Side-chain swaps in an antibody Fv against a Luteibacter tRNA-ribosyltransferase

The target was queuine/archaeosine tRNA-ribosyltransferase from Luteibacter, possibly just one domain of it: MKYCDGQVSQLGDIVSLGGKLGTVVSDIDGGQYGISPEYSAEQWAYLGAGVMIEFESYGLIHYIEPEHDLVLVHRAESK

The starting Fv had these VH and VL chains: VH: QVQLQQSGGGLVQPGGSMKIFCAASGFTFSDYTMDWVRQSPEKGLEWVAEIESAFFNYETYYAESVKGRFTITRDDSKSRMSLQMNSLRAEDTGIYYCSGRYKNIDYWGQGTTVTVSS VL: DIQLTQTPLSLPVSLGDQASISCRSSQSFSESLLGNLLHWYLQKPGQSPKLLIYKASNRASGVPDRFSGSGSGTDFTLKISSVEAEDLGVYFCSQPYGEPTFGGGTKLEIK

Modelled complex:
């Protein structure tokens, strides 16, 4: 998935929507999935595209295209 | 057994200050987003403040009606949340509930009455 | 802020009746992939609110199947297929987007 600013979404991204934080927990486009069973390829790869985002306030949401006010706050601490 | 046990509250004069508390047991407190919600006959249920889990670096949010006067804090090592209320007004009177949520799970405390009156 | 308007304010019933409670939002949820972020709570007398239905139609854990939620966009409904004494109390809809808000409540009571 691409955010509205053109950046490509990645597993572990911290995002904001409506002032509430969320995390990309499954990156279906990139074939990268969170460790927990509820975020796994077995659960979500059948959707074929996009990402799963877990929000503190909104729950688990599937996005192929971003909402206009969905913004990347920062990437996961990885390297 | 999951429990959110509230304490504090009572009568306070306008312009005064009060701190109320919420103690958690029976679940992993650090995973939960915590909120204060108040209830009054005049306004019904009204969200007051939120503090995010450790994962989201404890970000805080406040209703406009309390912003600058109220401070939400948590101590995950003690499984405790508090609300410091300053410059209290008559319209802050109500029953204050602490609430915790994680995914589809939602817990509420028993409520604490705060009365702001002369 | 998204305002939530509940109707009716009071719903007198006999035990075993069907009951239907409406909640209308000031903004549509159907333009968002967040889905229908409309939740329902029951507050029994002298108790705190308890979650019944989340995201318009999903029953919370331990909630009997006589409770059902439906709707989308701006119009949402909670139905009770056969009212029991333990169902009496005040029902609230709520939404978490931006500044969270609650409906004014619907009191389910014996007529």
């Amino acid at each position: 998935m691409k955010y509205c600013d053109g950046q490509v979404s990645q597993l572990g991204d911290i995002v904001s929507l409506g002032g509430k934080l969320g995390t990309v927990v499954s990156d279906i486009d990139g074939g990268q999935y969170g460790i927990s069973p509820e975020y796994s390829a077995e659960q979500w790869a059948y959707l074929g595209a996009g990402v799963m985002i877990e929000f503190e306030s909104y729950g688990l949401i599937h996005y192929i295209e971003p909402e206009h006010d969905l913004v990347l706050v920062h990437r996961a601490e990885s390297k | 057994q999951v429990q959110l046990q509230q304490s504090g509250g009572g009568l306070v004069q306008p312009g005064g200050s009060m701190k109320i508390f919420c103690a958690a047991s029976g679940f992993t407190f650090s995973d939960y987003t915590m909120d204060w919600v108040r209830q009054s006959p005049e306004k019904g249920l009204e969200w007051v403040a939120e503090i995010e889990s450790a994962f989201f670096n404890y970000e805080t949010y406040y209703a406009e009606s309390v912003k600058g006067r109220f401070t939400i804090t948590r101590d995950d090592s003690k499984s405790r949340m508090s609300l410091q209320m300053n410059s209290l007004r008559a319209e802050d009177t109500g029953i204050y509930y602490c609430s915790g949520r994680y995914k589809n799970i939602d817990y509420w405390g028993q409520g604490t009455t705060v009365t702001v009156s002369s | 802020d998204i305002q939530l308007t509940q109707t009716p304010l009071s719903l007198p019933v006999s035990l075993g009746d069907q009951a239907s409670i409406s909640c209308r939002s000031s903004q549509s949820f159907s333009e968002s992939l967040l889905g229908n972020l409309l939740h329902w709570y029951l507050q029994k007398p002298g108790q705190s609110p308890k979650l019944l239905i989340y995201k318009a139609s999903n029953r919370a854990s331990g909630v009997p199947d006589r409770f059902s939620g439906s709707g989308s966009g701006t119009d949402f409904t909670l139905k009770i297929s056969s009212v029991e004494a333990e169902d009496l109390g005040v029902y609230f809809c709520s939404q978490p987007y931006g500044e969270p808000t609650f409906g004014g409540g619907t009191k389910l009571e014996i007529k």

Numbering is sequential along each chain. Binder residues are marked VH or VL, and unmarked residues belong to the target. All structures and effects on binding were computed, and none came from an experiment.

The site combined strands, loops and helical segments of the target. VH faced the acidic E38, E54 and E56, the basic K20 and a patch around I14 and L21. VL lay against L17, Y58 and I61, with E67 and D69 nearby.

Round 1 made the swap VH F55K in CDR-H2, which came out far ahead of the start in the prediction. The phenylalanine had packed against I14 and T23, whereas the lysine formed salt bridges with E38 and E54. A flexible, positively charged side chain probably suited this acidic area better than a ring did. This design became the running best.

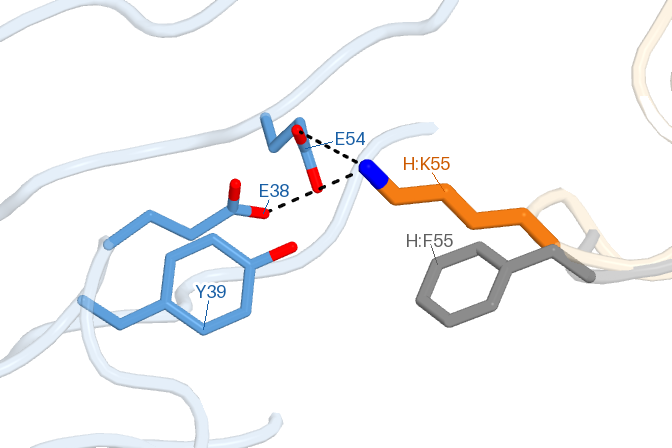
VH F55K near target E38, Y39 and E54, with the old side chain gray, the new one orange and target residues blue. In every panel, a dashed line is a polar contact in that particular model; only those that persist from model to model count as bonds in the text.

Round 2 tried VL E31R in CDR-L1, and the calculation strongly disfavored it. The glutamate had no steady partner, and the arginine gained a salt bridge with E67. However, VH K55 lost its bridge to E38 and VH R101 its bridge to E56. Those distant losses may have outweighed the local gain.

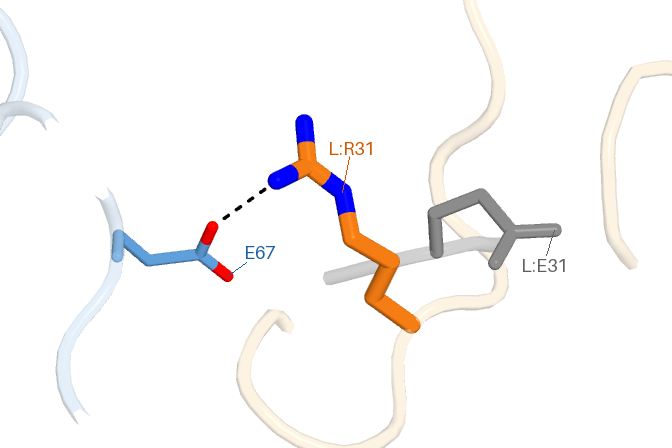
VL E31R beside target E67.

Round 3 combined VH E50M with VL L37W, P96L and Y97L, and fell far behind in the prediction. No reliable pose emerged. The swaps removed the charge that paired VH E50 with K20 and the hydroxyl that linked VL Y97 to D69, but the blame could not be assigned to any one change.

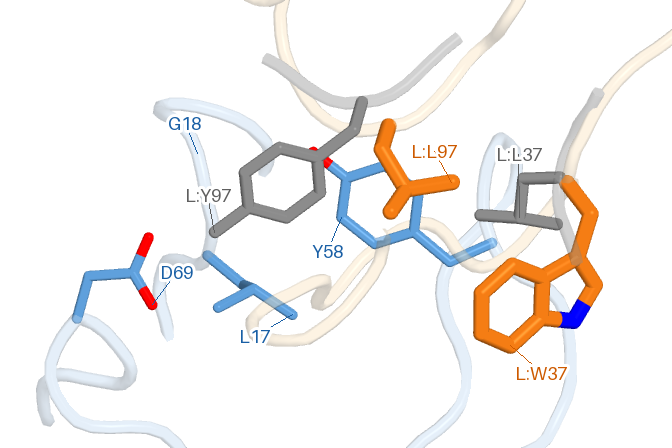
VL L37W and Y97L laid onto the earlier design's pose, with target L17, G18, Y58 and D69.

In round 4, VH E52L in CDR-H2 was favored by the calculation. The glutamate had pressed against E56, placing like charges together. Leucine kept the packing without the charge, which likely relieved repulsion. VH S53 also regained hydrogen bonding to E56, although VH K55 lost its bridge to E38. The running best now carried VH F55K and E52L.

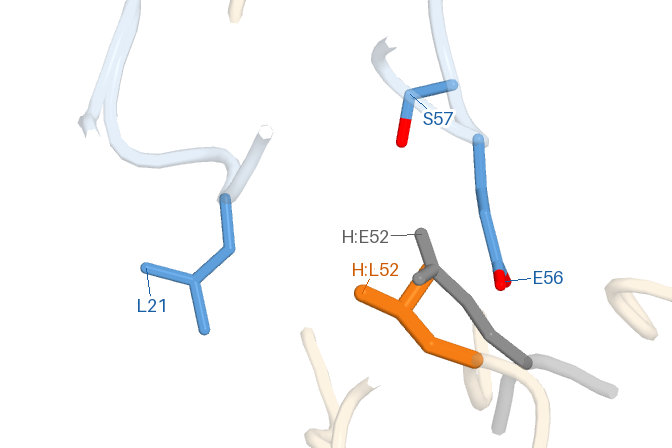
VH E52L with target L21, E56 and S57.

Round 5 brought together VH E50I, L52F and F56H with VL Y97W. The prediction put it far behind. The old side chains had paired with K20, packed on E56 and the L21 to T23 stretch, and hydrogen bonded to D69. The variant could not be placed with confidence, so its contacts offered no explanation.

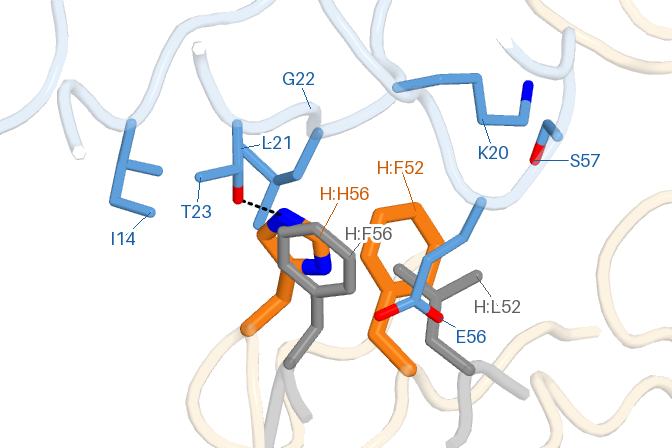
VH F56H and L52F with target I14, K20, L21, G22, T23, E56 and S57.

Round 6 tested VH E50N alone, and it was heavily disfavored by the calculation. The glutamate had made a salt bridge with K20 and a hydrogen bond to S57, while the shorter, neutral asparagine only grazed K20. The framework residue VH Y61 also lost its hold on K20 and L21. This suggested that position 50 needed the charge or reach of glutamate, or both.

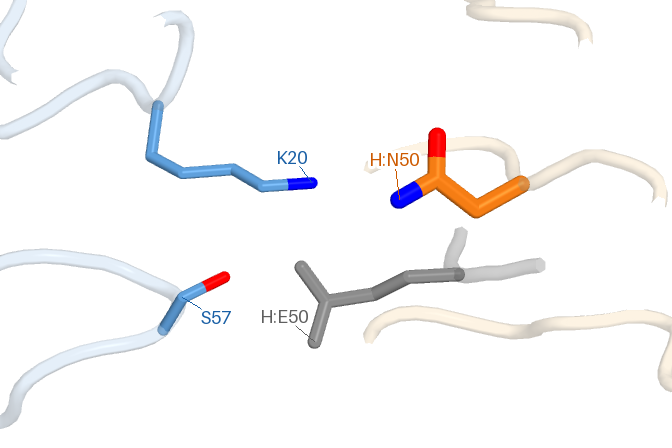
VH E50N with target K20 and S57.

VL S32G, in round 7, came out about level in the prediction. This CDR-L1 serine had only brushed E67, and glycine made no lasting contact, so there was apparently little to lose. The running best kept its serine.

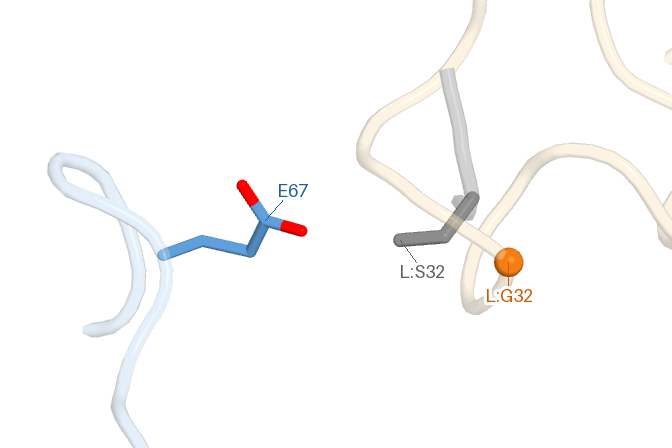
VL S32G near target E67.

Round 8 joined VH T33Y to VL L37V, P96D and P100L, and the calculation strongly disfavored the set. In CDR-H1, tyrosine packed on E56 and S57 but lacked the threonine's hydrogen bond to E56. VL V37 still touched Y58, whereas VL D96 largely lost the proline's packing there. Hydrogen bonds from VH E50, R101 and K103 also disappeared, so a wider polar network seemed disturbed.

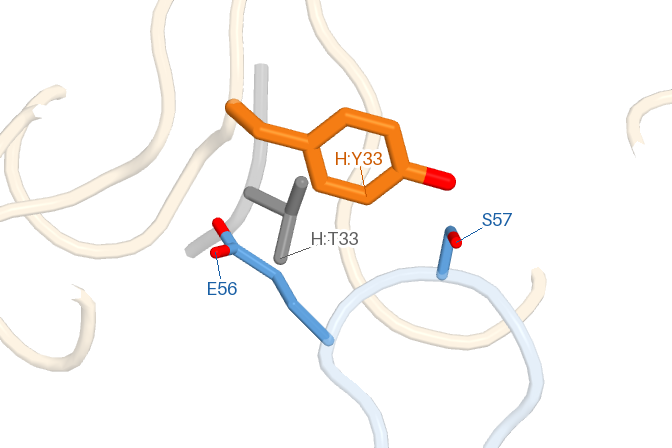
VH T33Y with target E56 and S57.

Round 9 applied VH T33P and F56A with VL F29W and P96A, landing far behind in the prediction. Proline could not donate the threonine's hydrogen bond to E56, and the alanines gave up most of the packing around L21 and Y58. The tryptophan reached D69, but the pose shifted and VH K103 lost its links to E38 and Y39. The added contact seemed poor compensation for these losses.

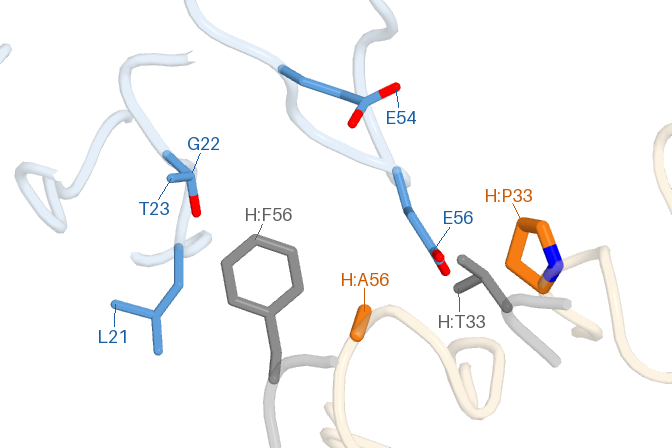
VH F56A and T33P with target L21, G22, T23, E54 and E56.

Round 10 returned to VL E31R, now alongside VH L52, and the calculation showed no real preference. Arginine again bridged to E67, but VL S30 lost its hydrogen bond to that residue, perhaps an even trade. The swap was not kept. Its contrast with round 2 suggested that its effect depended on the surrounding design.

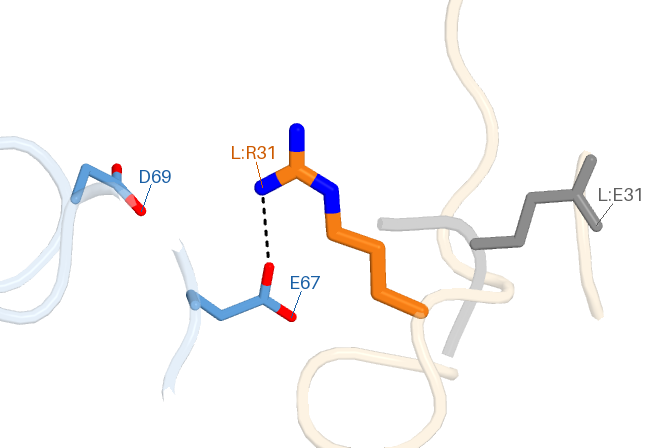
VL E31R with target E67 and D69.

Round 11 made VH I105V in CDR-H3, leaving the prediction essentially unchanged. Neither side chain held a contact with the target, which probably explained why removing a methyl group mattered so little. Isoleucine stayed.

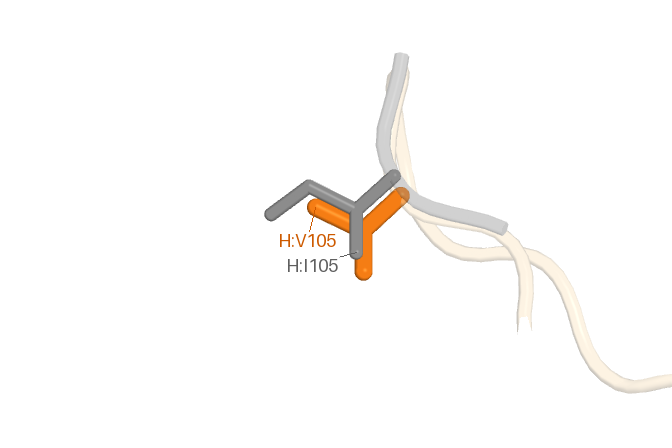
VH I105V, with no target residue close enough to be drawn.

Round 12 combined VH E59M with VL L33R, Y97N and P100T, and came out far behind in the prediction. VH E59 had rested on L21, and VL Y97 in CDR-L3 had packed against L17, G18 and Y58 while bonding to D69. Losing that ring may have mattered, but without a dependable pose the cause remained open.

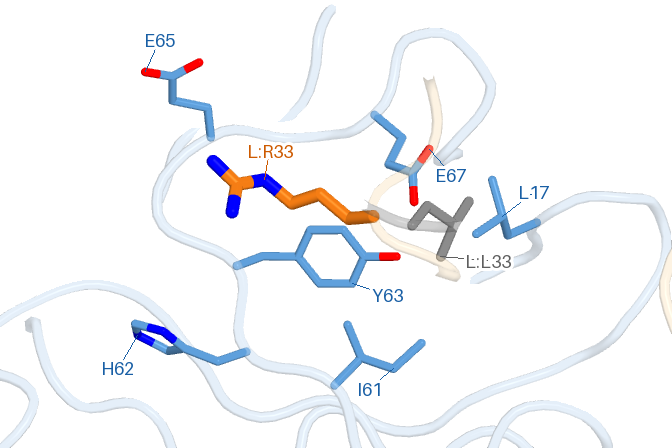
VL L33R with target L17, I61, H62, Y63, E65 and E67.

In round 13, VL L33V was neither favored nor disfavored by the calculation. Leucine had lightly touched L17, I61, Y63 and E67, and the smaller valine packed on E67. This loosely engaged position appeared to accept either, and the running best was unchanged.

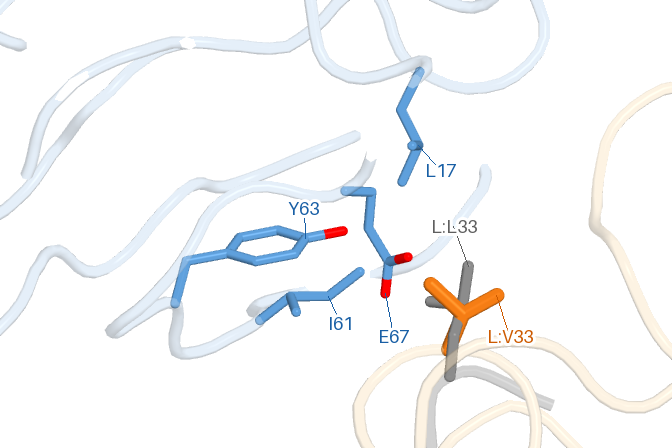
VL L33V with target L17, I61, Y63 and E67.

Round 14 introduced VH E50S, S53G and K103R with VL S30T, and the prediction placed it far behind. In CDR-H3, arginine preserved the lysine's links to E38, E54 and Y39. By contrast, VH S50 lost K20 and S57, VH G53 lost E56, and VL T30 no longer hydrogen bonded to E67. These missing polar contacts were the likelier cause, consistent with round 6.

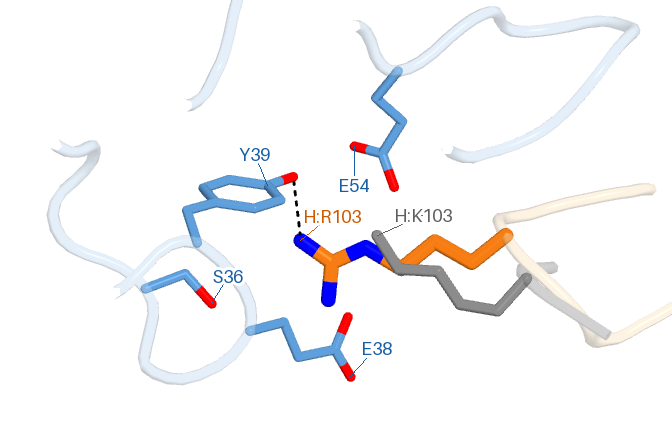
VH K103R with target S36, E38, Y39 and E54.

Round 15 tried VH R101N with VL L37F, K55V and P96M, a set strongly disfavored by the calculation. Phenylalanine extended the packing from Y58 to L17 and I61. However, VH R101 and VL K55 had hydrogen bonded to the backbones of E56 and L60, and their shorter replacements did not. VL M96 and Y97 also lost packing on Y58. The extra hydrophobic contact apparently could not offset all this.

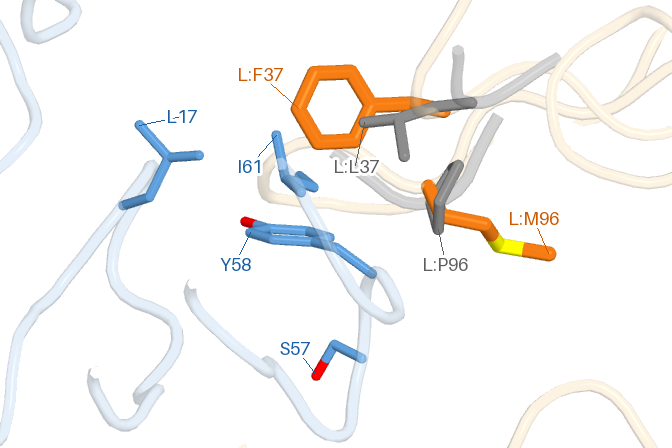
VL L37F and P96M with target L17, S57, Y58 and I61.

With VH S53R, round 16 fell far behind in the prediction. Arginine formed a salt bridge with E56, but gave up the hydrogen bonds that serine had made through its backbone and side chain. VH T33 stopped packing on E56, and VH K55 lost its bridge to E54. The long side chain probably disrupted a close fit despite its complementary charge.

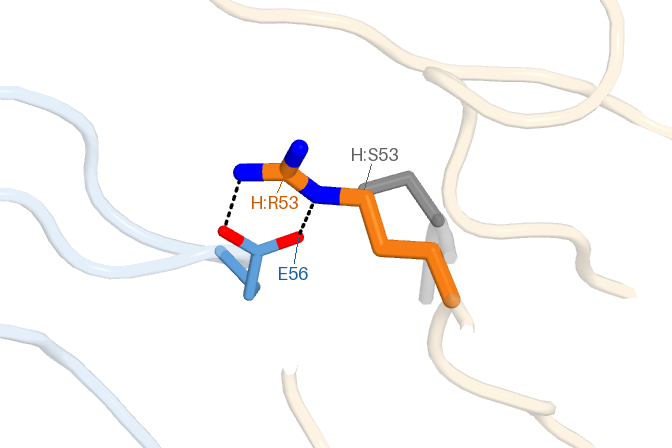
VH S53R beside target E56.

Round 17 combined VH S53T and F56L with VL E31R and L33V, and came out ahead in the prediction. Threonine kept the serine's hydrogen bonding to E56 and added packing. Leucine retained the phenylalanine's contacts with L21 and E56, though not G22 or T23. VL R31 bridged to E67 and VL V33 packed on H62, while the VH K55 bridge to E54 and the VL S30 bond to E67 were lost. Each VL swap had been neutral alone on this background, which hinted at the VH pair or a joint effect, but no variant isolated the cause. All four were kept.

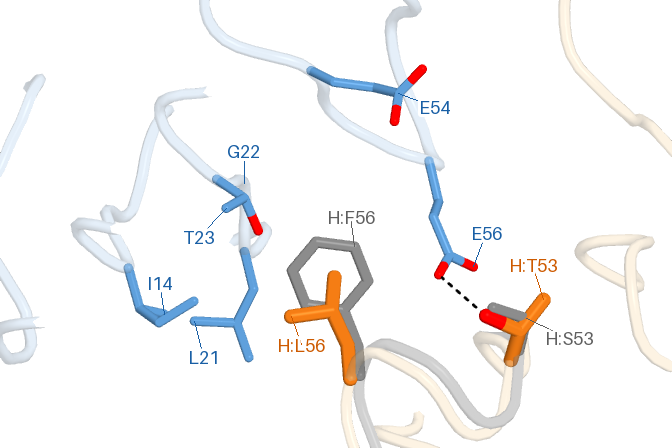
VH F56L and S53T with target I14, L21, G22, T23, E54 and E56.

This was the best design overall, far ahead of the start in the prediction and with a confidently modelled interface. It carried VH E52L, S53T, F55K and F56L, plus VL E31R and L33V.

Its sequences were: VH: QVQLQQSGGGLVQPGGSMKIFCAASGFTFSDYTMDWVRQSPEKGLEWVAEILTAKLNYETYYAESVKGRFTITRDDSKSRMSLQMNSLRAEDTGIYYCSGRYKNIDYWGQGTTVTVSS VL: DIQLTQTPLSLPVSLGDQASISCRSSQSFSRSVLGNLLHWYLQKPGQSPKLLIYKASNRASGVPDRFSGSGSGTDFTLKISSVEAEDLGVYFCSQPYGEPTFGGGTKLEIK

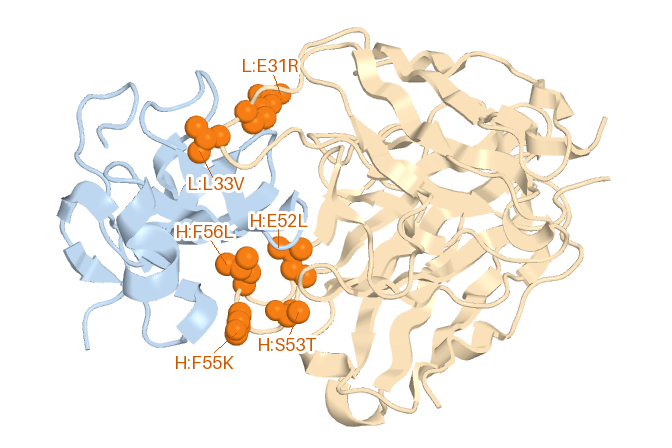
The final complex, with the target pale blue, the binder pale orange and side chains that differ from the start as orange spheres.

For this target, the predictions favor surrounding E56 with small hydroxyl side chains at VH 33 and 53 and an uncharged leucine at VH 52, with VH R101 reaching its backbone. They favor glutamate at VH 50 opposite K20, and a positive charge at VH 103 facing E38 and E54. Lysine was preferred to phenylalanine at VH 55, although its salt bridges did not persist in the final model. Hydrophobic packing came from VH L56 on L21 and from VL L37, P96 and Y97 around Y58, though these positions were changed only in groups.

The predictions argue against an acid at VH 52, a long side chain at VH 53, and losing the glutamate at VH 50. They also discourage giving up established hydrogen bonds for an extra salt bridge or more bulk, since a new contact often came with losses elsewhere.